# Shaping a nanobody against a DUF1320 protein

Our target is a DUF1320 domain-containing protein from Hyphomicrobiales, and our binder is a nanobody. All structures here are computed, and each change in binding is a prediction model's judgment of the interface, not a measurement.

Target sequence: MYASLADMVERYGEVELLRLSVIDGPTPEDIADLRVEARVSRAIATAGDIVDSYLRKRYSTPLATPPASIVEATCVLARHWLSTSGSVNPSDSVTTAVAQTRAWLGRIATGDVTIEGLAPVAQSAAARVSDRPKIYEPGAGGMW

Starting nanobody: EVQLVESGGGLVQAGGSLRLSCVASGIISSLDGAAWYRQPPGNERDWVATIYEDRTSYADSVKGRFTVSRDNAKNTLYLQMNSLEPEDTATYYCWDDDYDIWGQGTLVTVSS

Predicted complex (target, then binder):
């Protein structure tokens, strides 16, 4: 779990989360309603699994202490999951945020971007080595 | 394949009791997040009760009369319904949060 219900509330507000958490029947009035907690927790878990699918290319997962950028990415993906698993279609802004988040995670997976404060694990030869001709090398690992 | 199967519905007189069961099978290993819903004849499906991490929550119309519980050893969700009223007549469905699936339903008819 890289995010919490509190992180989702801070980012999207209670009214939006109440609306998104309804499977069927009337919308709960209280953010502390068990239906809301159960549904949002499911969304966050699913989003965390997606985030890990990108991170494990270069990092040990799950992250013990996720940085804010990973928390935010998890919230964006969880918000989208809630929109697509209910009867509500996501807005263009939600869809754009997901696309930007996936692109950023993809750059982490390829090594174009690194996560602040974390060192990548050693990369397996099967994953990365065959994609780089050397033009100029400062060292054996190739830095460009 | 995942499946939820409800049972225990039937005809009961007002003031009576029934216990519904929902058995989970397939890859469902626990019912950590699960709920009961009901659909009265000719109406929309309504929420009845939720269980999540051993906490429970109920619709106002059933509080004090209905109890949701879970037996993880049997992979079964229960709904104990006491002091039944004709307004409780509905098809009752269980729902699993982990897989977002519904059972087939079991009909409860409460006669006056």
């Amino acid at each position: 779990m890289y995010a919490s219900l509190a992180d989702m509330v801070e980012r999207y507000g209670e009214v939006e989360l109440l609306r998104l958490s309804v499977i069927d029947g009337p919308t709960p009035e209280d953010i502390a309603d068990l239906r809301v907690e159960a549904r949002v927790s499911r969304a966050i878990a699913t989003a965390g699994d997606i985030v890990d699918s990108y991170l494990r290319k270069r990092y040990s997962t799950p992250l013990a202490t996720p940085p804010a950028s990973i928390v935010e990415a998890t919230c964006v993906l969880a918000r989208h999951w809630l929109s697509t698993s209910g009867s509500v279609n996501p807005s263009d802004s939600v869809t754009t945020a997901v696309a930007q988040t996936r692109a950023w995670l993809g750059r982490i997976a390829t090594g174009d971007v690194t996560i602040e404060g974390l060192a990548p694990v050693a990369q397996s030869a099967a994953a990365r080595v065959s994609d780089r001709p050397k033009i100029y090398e400062p060292g054996a690992g190739g830095m460009w | 394949e995942v499946q939820l199967v409800e049972s225990g519905g039937g005809l009961v007189q007002a003031g009576g009791s029934l216990r519904l069961s929902c058995v989970a099978s397939g890859i469902i290993s626990s019912l950590d997040g699960a709920a009961w819903y009901r659909q009265p004849p000719g109406n929309e499906r309504d929420w009845v009760a939720t269980i999540y991490e051993d906490r429970t929550s109920y619709a106002d119309s059933v509080k004090g009369r209905f109890t949701v519980s879970r037996d993880n050893a049997k992979n079964t969700l229960y709904l104990q319904m006491n002091s039944l009223e004709p307004e409780d007549t509905a098809t009752y469905y269980c729902w699993d949060d982990d897989y977002d699936i519904w059972g087939q339903g079991t009909l409860v008819t409460v006669s006056s």

Numbering runs sequentially along each chain, without an antibody scheme. The nanobody sits against a helical stretch of the target, L34 to R42, and a nearby loop. Its CDR2 residues T50, Y52, R55 and S57 surround target L34, and R55 forms a salt bridge with target E37. In CDR3, D97 and D100 pair with target R39. Framework residues Y37, R45 and W102 meet the loop at target I23 and D24.

Each candidate is built on the best design so far, the current lead, and compared with it.

## 1. Y52K and R55K

How would you rate Y52K with R55K? Very harmful, the model predicts. In CDR2, Y52 lies against target L34, E37 and A38 and hydrogen-bonds to S41, while R55 pairs with E37. With two lysines, no reliable pose emerges. Positive charge alone seems a poor substitute for these broad side chains.

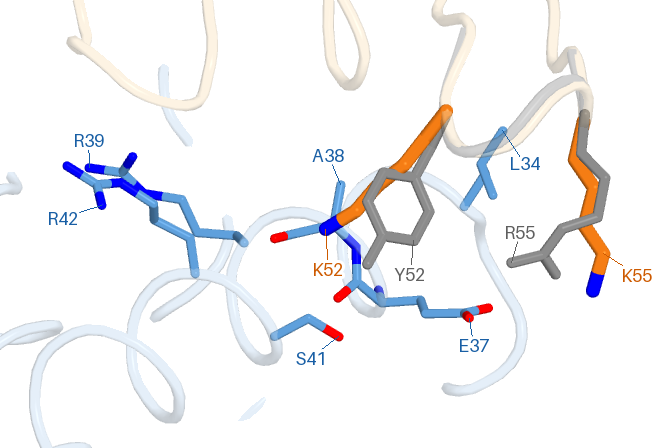
Y52K and R55K overlaid on the earlier pose near target L34 and E37, with old side chains gray, new ones orange and target residues blue. The close-ups each come from a single predicted structure, whose polar contacts are dashed; the description keeps to bonds found in a majority of the models.

## 2. Y99F

Is Y99F predicted to strengthen or weaken binding? To weaken it sharply, leaving the nanobody without a convincing placement. This CDR3 tyrosine has no stable contact with the target, so the contacts cannot explain why removing its hydroxyl costs so much.

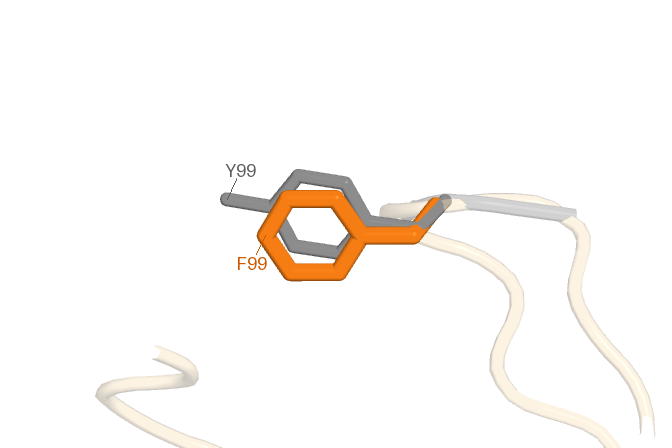
Y99F overlaid on the earlier pose, with no target residue close enough to draw.

## 3. Y52V

Does binding get better or worse with Y52V? Much worse, by prediction, with no dependable pose. Valine is hydrophobic but short, and probably cannot replace the ring's reach along the target helix from L34 to S41.

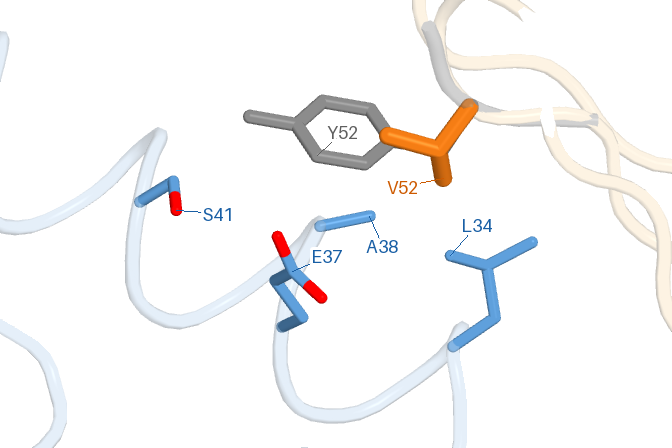
Y52V overlaid on the earlier pose beside target L34, E37, A38 and S41.

## 4. S57G and D98A

Should S57G and D98A go into affinity maturation? Yes, they are predicted to boost binding. G57 in CDR2 only grazes target L34, where serine packed, and A98 in CDR3 loses the backbone hydrogen bond to target R42.

Elsewhere, binder D97 gains a salt bridge with R42, Y52 packs against target S41, and binder E53 no longer sits near the like-charged target E37. These adjustments may outweigh the losses, though neither mutation can be credited alone. Both enter the current lead.

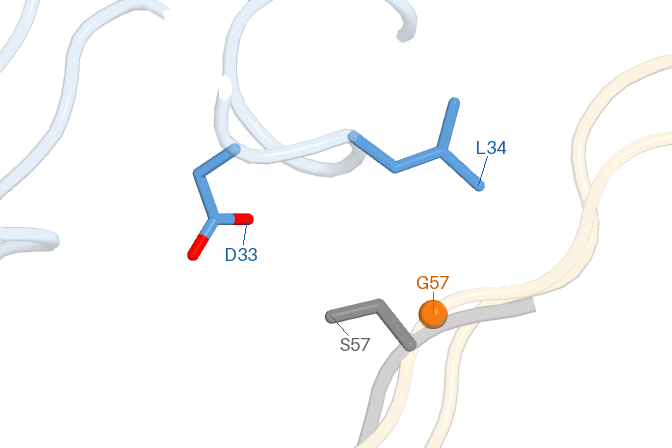
S57G beside target D33 and L34.

## 5. T50E and R55Y

What is the verdict on T50E with R55Y? Strongly detrimental in the model, which cannot place this candidate with confidence. Both original CDR2 residues touch target L34. Glutamate brings charge to that hydrophobic contact, and tyrosine cannot keep the salt bridge to target E37. Either could be responsible.

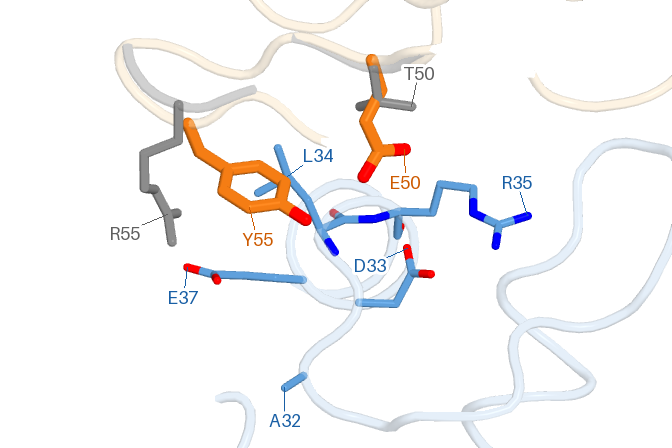
T50E and R55Y overlaid on the earlier pose near target L34, R35 and E37.

## 6. Y52L and R55Q

True or false: with Y52L and R55Q, the nanobody binds about as well as the current lead? False; predicted binding is far worse, and the pose is uncertain. Leucine offers the target helix less surface than tyrosine, and neutral glutamine gives up the charge pairing with target E37. Both losses plausibly matter.

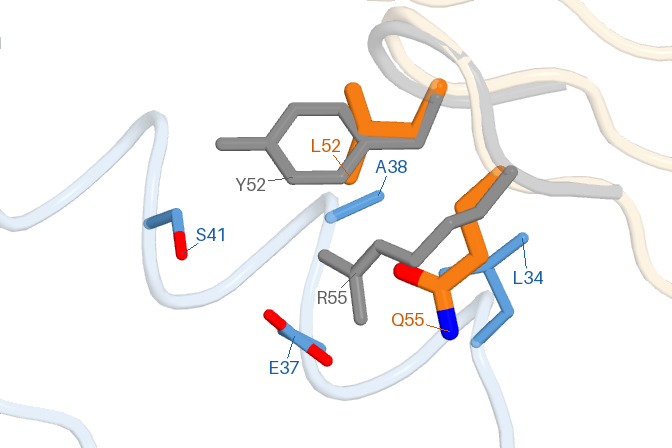
Y52L and R55Q overlaid on the earlier pose near target L34, E37 and A38.

## 7. G33S and Y52R

How do G33S and Y52R rate together? Very harmful, by prediction, with no trustworthy pose. G33 in CDR1 only brushes target R42. Arginine at 52 brings a flexible, charged chain to target L34 and A38, which may suit them poorly, though the serine could also contribute.

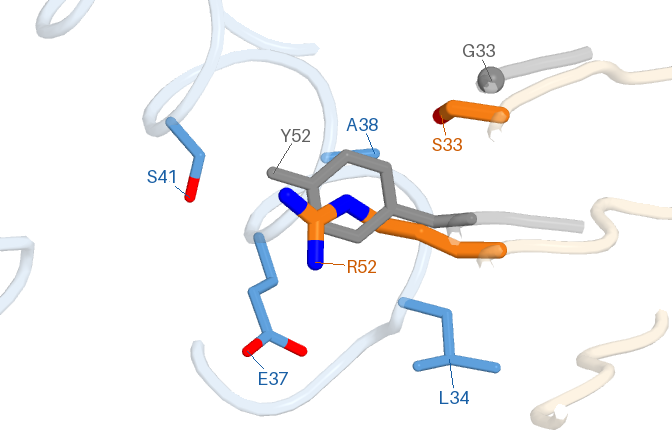
G33S and Y52R, with target L34, E37, A38 and S41.

## 8. Y52I and D97S

Would Y52I with D97S strengthen or weaken binding? The model expects a large weakening and finds no settled pose. Besides losing the ring at 52, this candidate removes the CDR3 aspartate that pairs with both target R39 and R42. Serine is short and uncharged, so it cannot make those salt bridges.

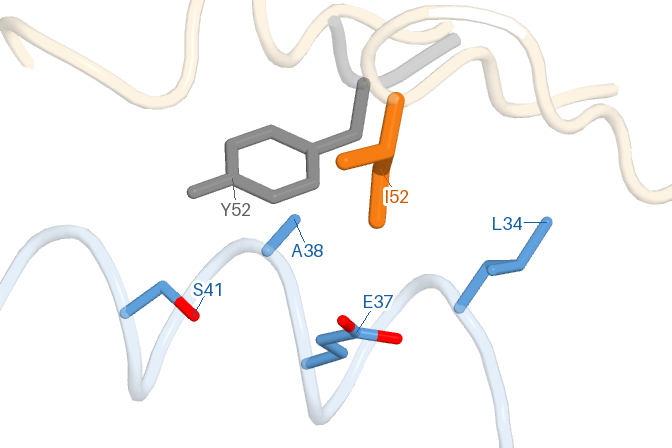
Y52I beside target L34, E37, A38 and S41.

## 9. D97E

Can you tell whether D97E makes binding worse or better? Far worse, the model suggests, and no reliable pose remains. Glutamate keeps the negative charge but carries it one carbon farther out. Pairing with target R39 and R42 apparently depends on geometry as well as charge.

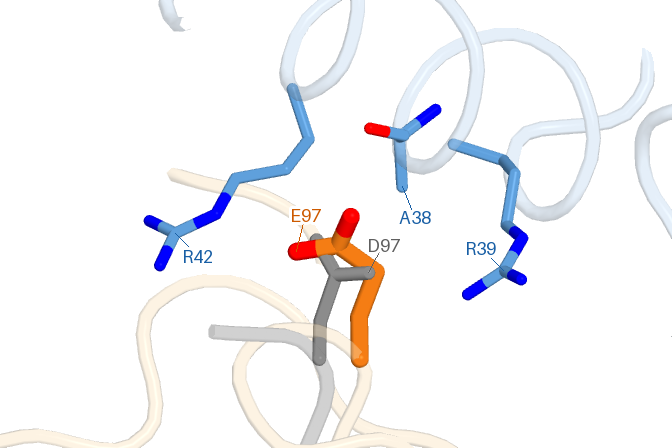
D97E beside target A38, R39 and R42.

## 10. Y52I and D97Q

Do Y52I and D97Q belong in affinity maturation? They are optional, since predicted binding stays about the same. The pose shifts, and I52 packs on target E37 and A38. Q97 trades aspartate's salt bridges for packing on A38 and hydrogen bonds involving the backbone, with A38 and target R42. Binder R45 and D100 lose their salt bridges too, while Y37 and E44 gain contacts with the target loop.

Only position 97 differs from candidate 8, so glutamine seems to support an alternative fit that serine does not. The current lead stays.

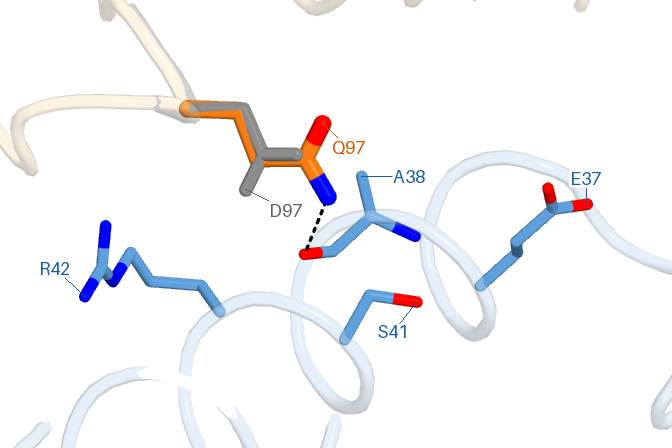
D97Q near target A38 and R42, with the old binder laid onto the new pose.

## 11. A98Y and D100Q

Your verdict on A98Y with D100Q? Beneficial, by prediction. In CDR3, Y98 packs against target R42, which alanine scarcely reached; aromatic rings often lie well against arginine. Q100 replaces a salt bridge to target R39 with a hydrogen bond and also packs on target W81. The added packing may repay D97's lost contacts with R42. Both mutations join the current lead.

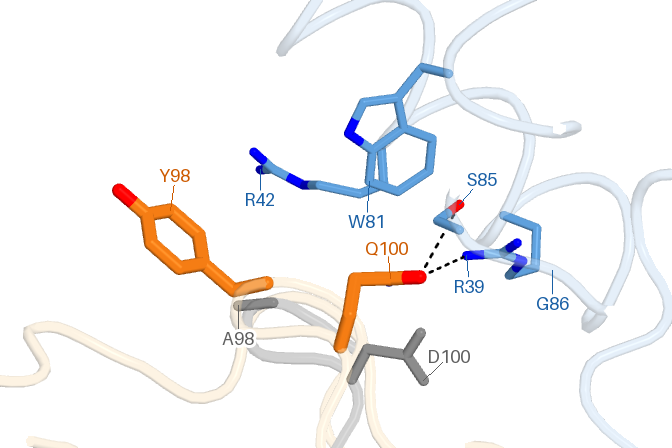
A98Y and D100Q near target R39, R42 and W81.

## 12. T50A and D97S

Is it true that T50A with D97S binds about like the current lead? No, it is predicted to bind far worse, with no credible pose. Alanine trims the side chain touching target L34, and serine removes the remaining salt bridge to target R39. We cannot separate the two effects.

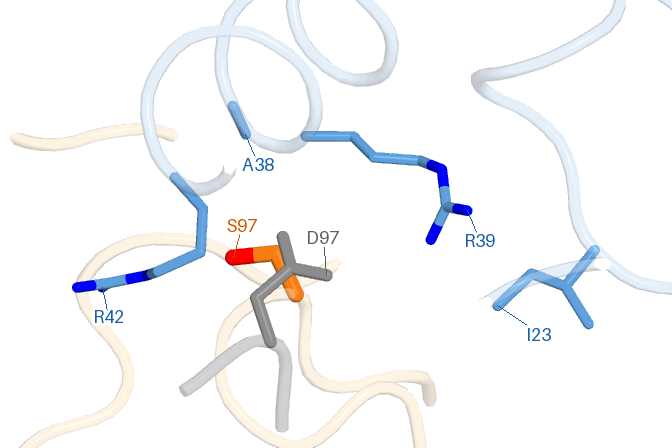
D97S beside target I23, A38, R39 and R42.

## 13. S30N

What rating would you give S30N? Beneficial, the model predicts. Neither serine nor asparagine at this CDR1 position makes a steady contact with the target, so the contacts leave the gain unexplained. N30 is carried into the current lead.

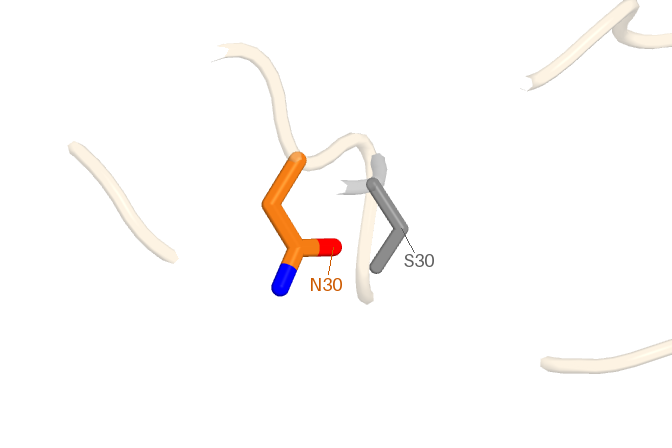
S30N, with no target residue close enough to draw.

## 14. Y52S and T56Q

Should we expect Y52S with T56Q to strengthen or weaken binding? Predicted binding weakens greatly, and the placement becomes unreliable. T56 in CDR2 hardly meets target L34, whereas Y52 covers L34, E37 and A38. Losing the ring is the likelier cause, though this pair cannot prove it.

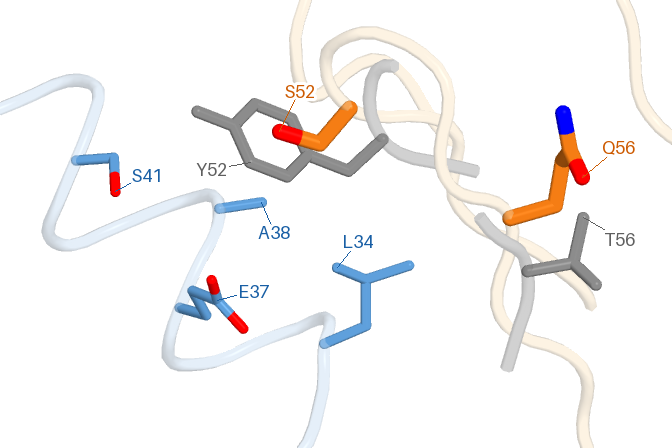
Y52S and T56Q near target L34, E37, A38 and S41.

## 15. Y52L and Y98D

Does binding improve or suffer with Y52L and Y98D? It is predicted to suffer. L52 keeps target E37 and A38 but loses L34. D98 replaces ring packing with a salt bridge to target R42, while binder D32 loses its own bridge to that arginine. The charge pairing therefore only changes hands, and extra packing by binder R45 and D97 apparently fails to compensate.

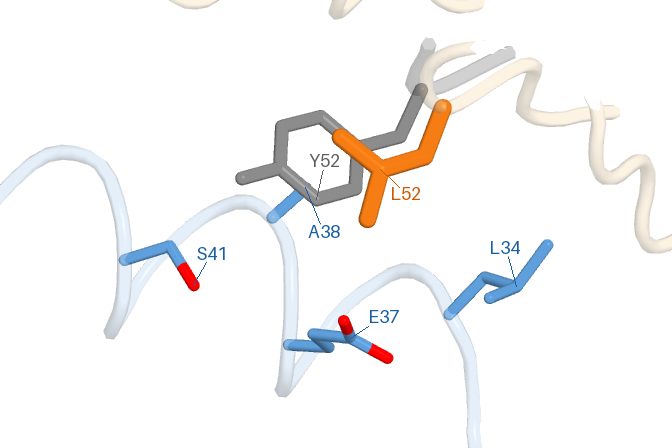
Y52L beside target L34, E37, A38 and S41.

## 16. Y52F and R55E

Would you take Y52F and R55E into affinity maturation? No; they are predicted to undermine binding severely, leaving no clear pose. Phenylalanine keeps the ring, but glutamate at 55 puts a negative charge where arginine paired with target E37. Repulsion is a plausible cause, although the lost hydroxyl may also count.

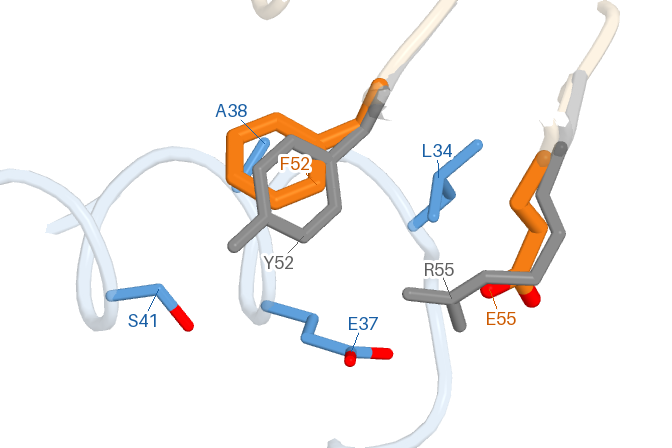
Y52F and R55E overlaid on the earlier pose near target L34, E37 and A38.

## What this target wants

The best design is candidate 13, carrying S30N, S57G, D98Y and D100Q. Its predicted binding is far better than the start's, with moderate confidence in the interface.

Final nanobody: EVQLVESGGGLVQAGGSLRLSCVASGIISNLDGAAWYRQPPGNERDWVATIYEDRTGYADSVKGRFTVSRDNAKNTLYLQMNSLEPEDTATYYCWDDYYQIWGQGTLVTVSS

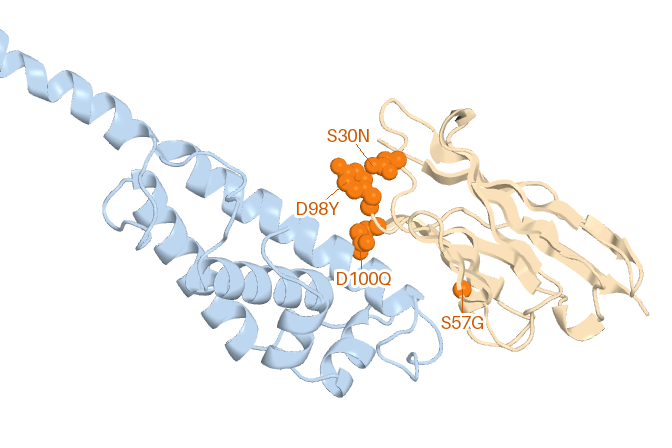
The final complex, with the target pale blue, the binder pale orange and side chains that differ from the start as orange spheres.

The predictions favor a CDR2 that covers target L34, E37 and A38, with threonine at 50, tyrosine at 52 and arginine at 55 to pair with E37. In CDR3, they favor aspartate at 97 for target R39, and tyrosine at 98 together with glutamine at 100 to engage R42, R39 and W81. Binder D32 also pairs with R42. Binder Y37, R45, W47, W95 and W102 meet target I23, D24 and R35, though no candidate tests them.

The predictions argue against replacing Y52 or R55, and against serine or glutamate at 97. Glutamine at 97 with isoleucine at 52 only breaks even, in a shifted pose. Residues without steady contacts deserve care too: the model prefers asparagine to serine at 30, and tyrosine to phenylalanine at 99.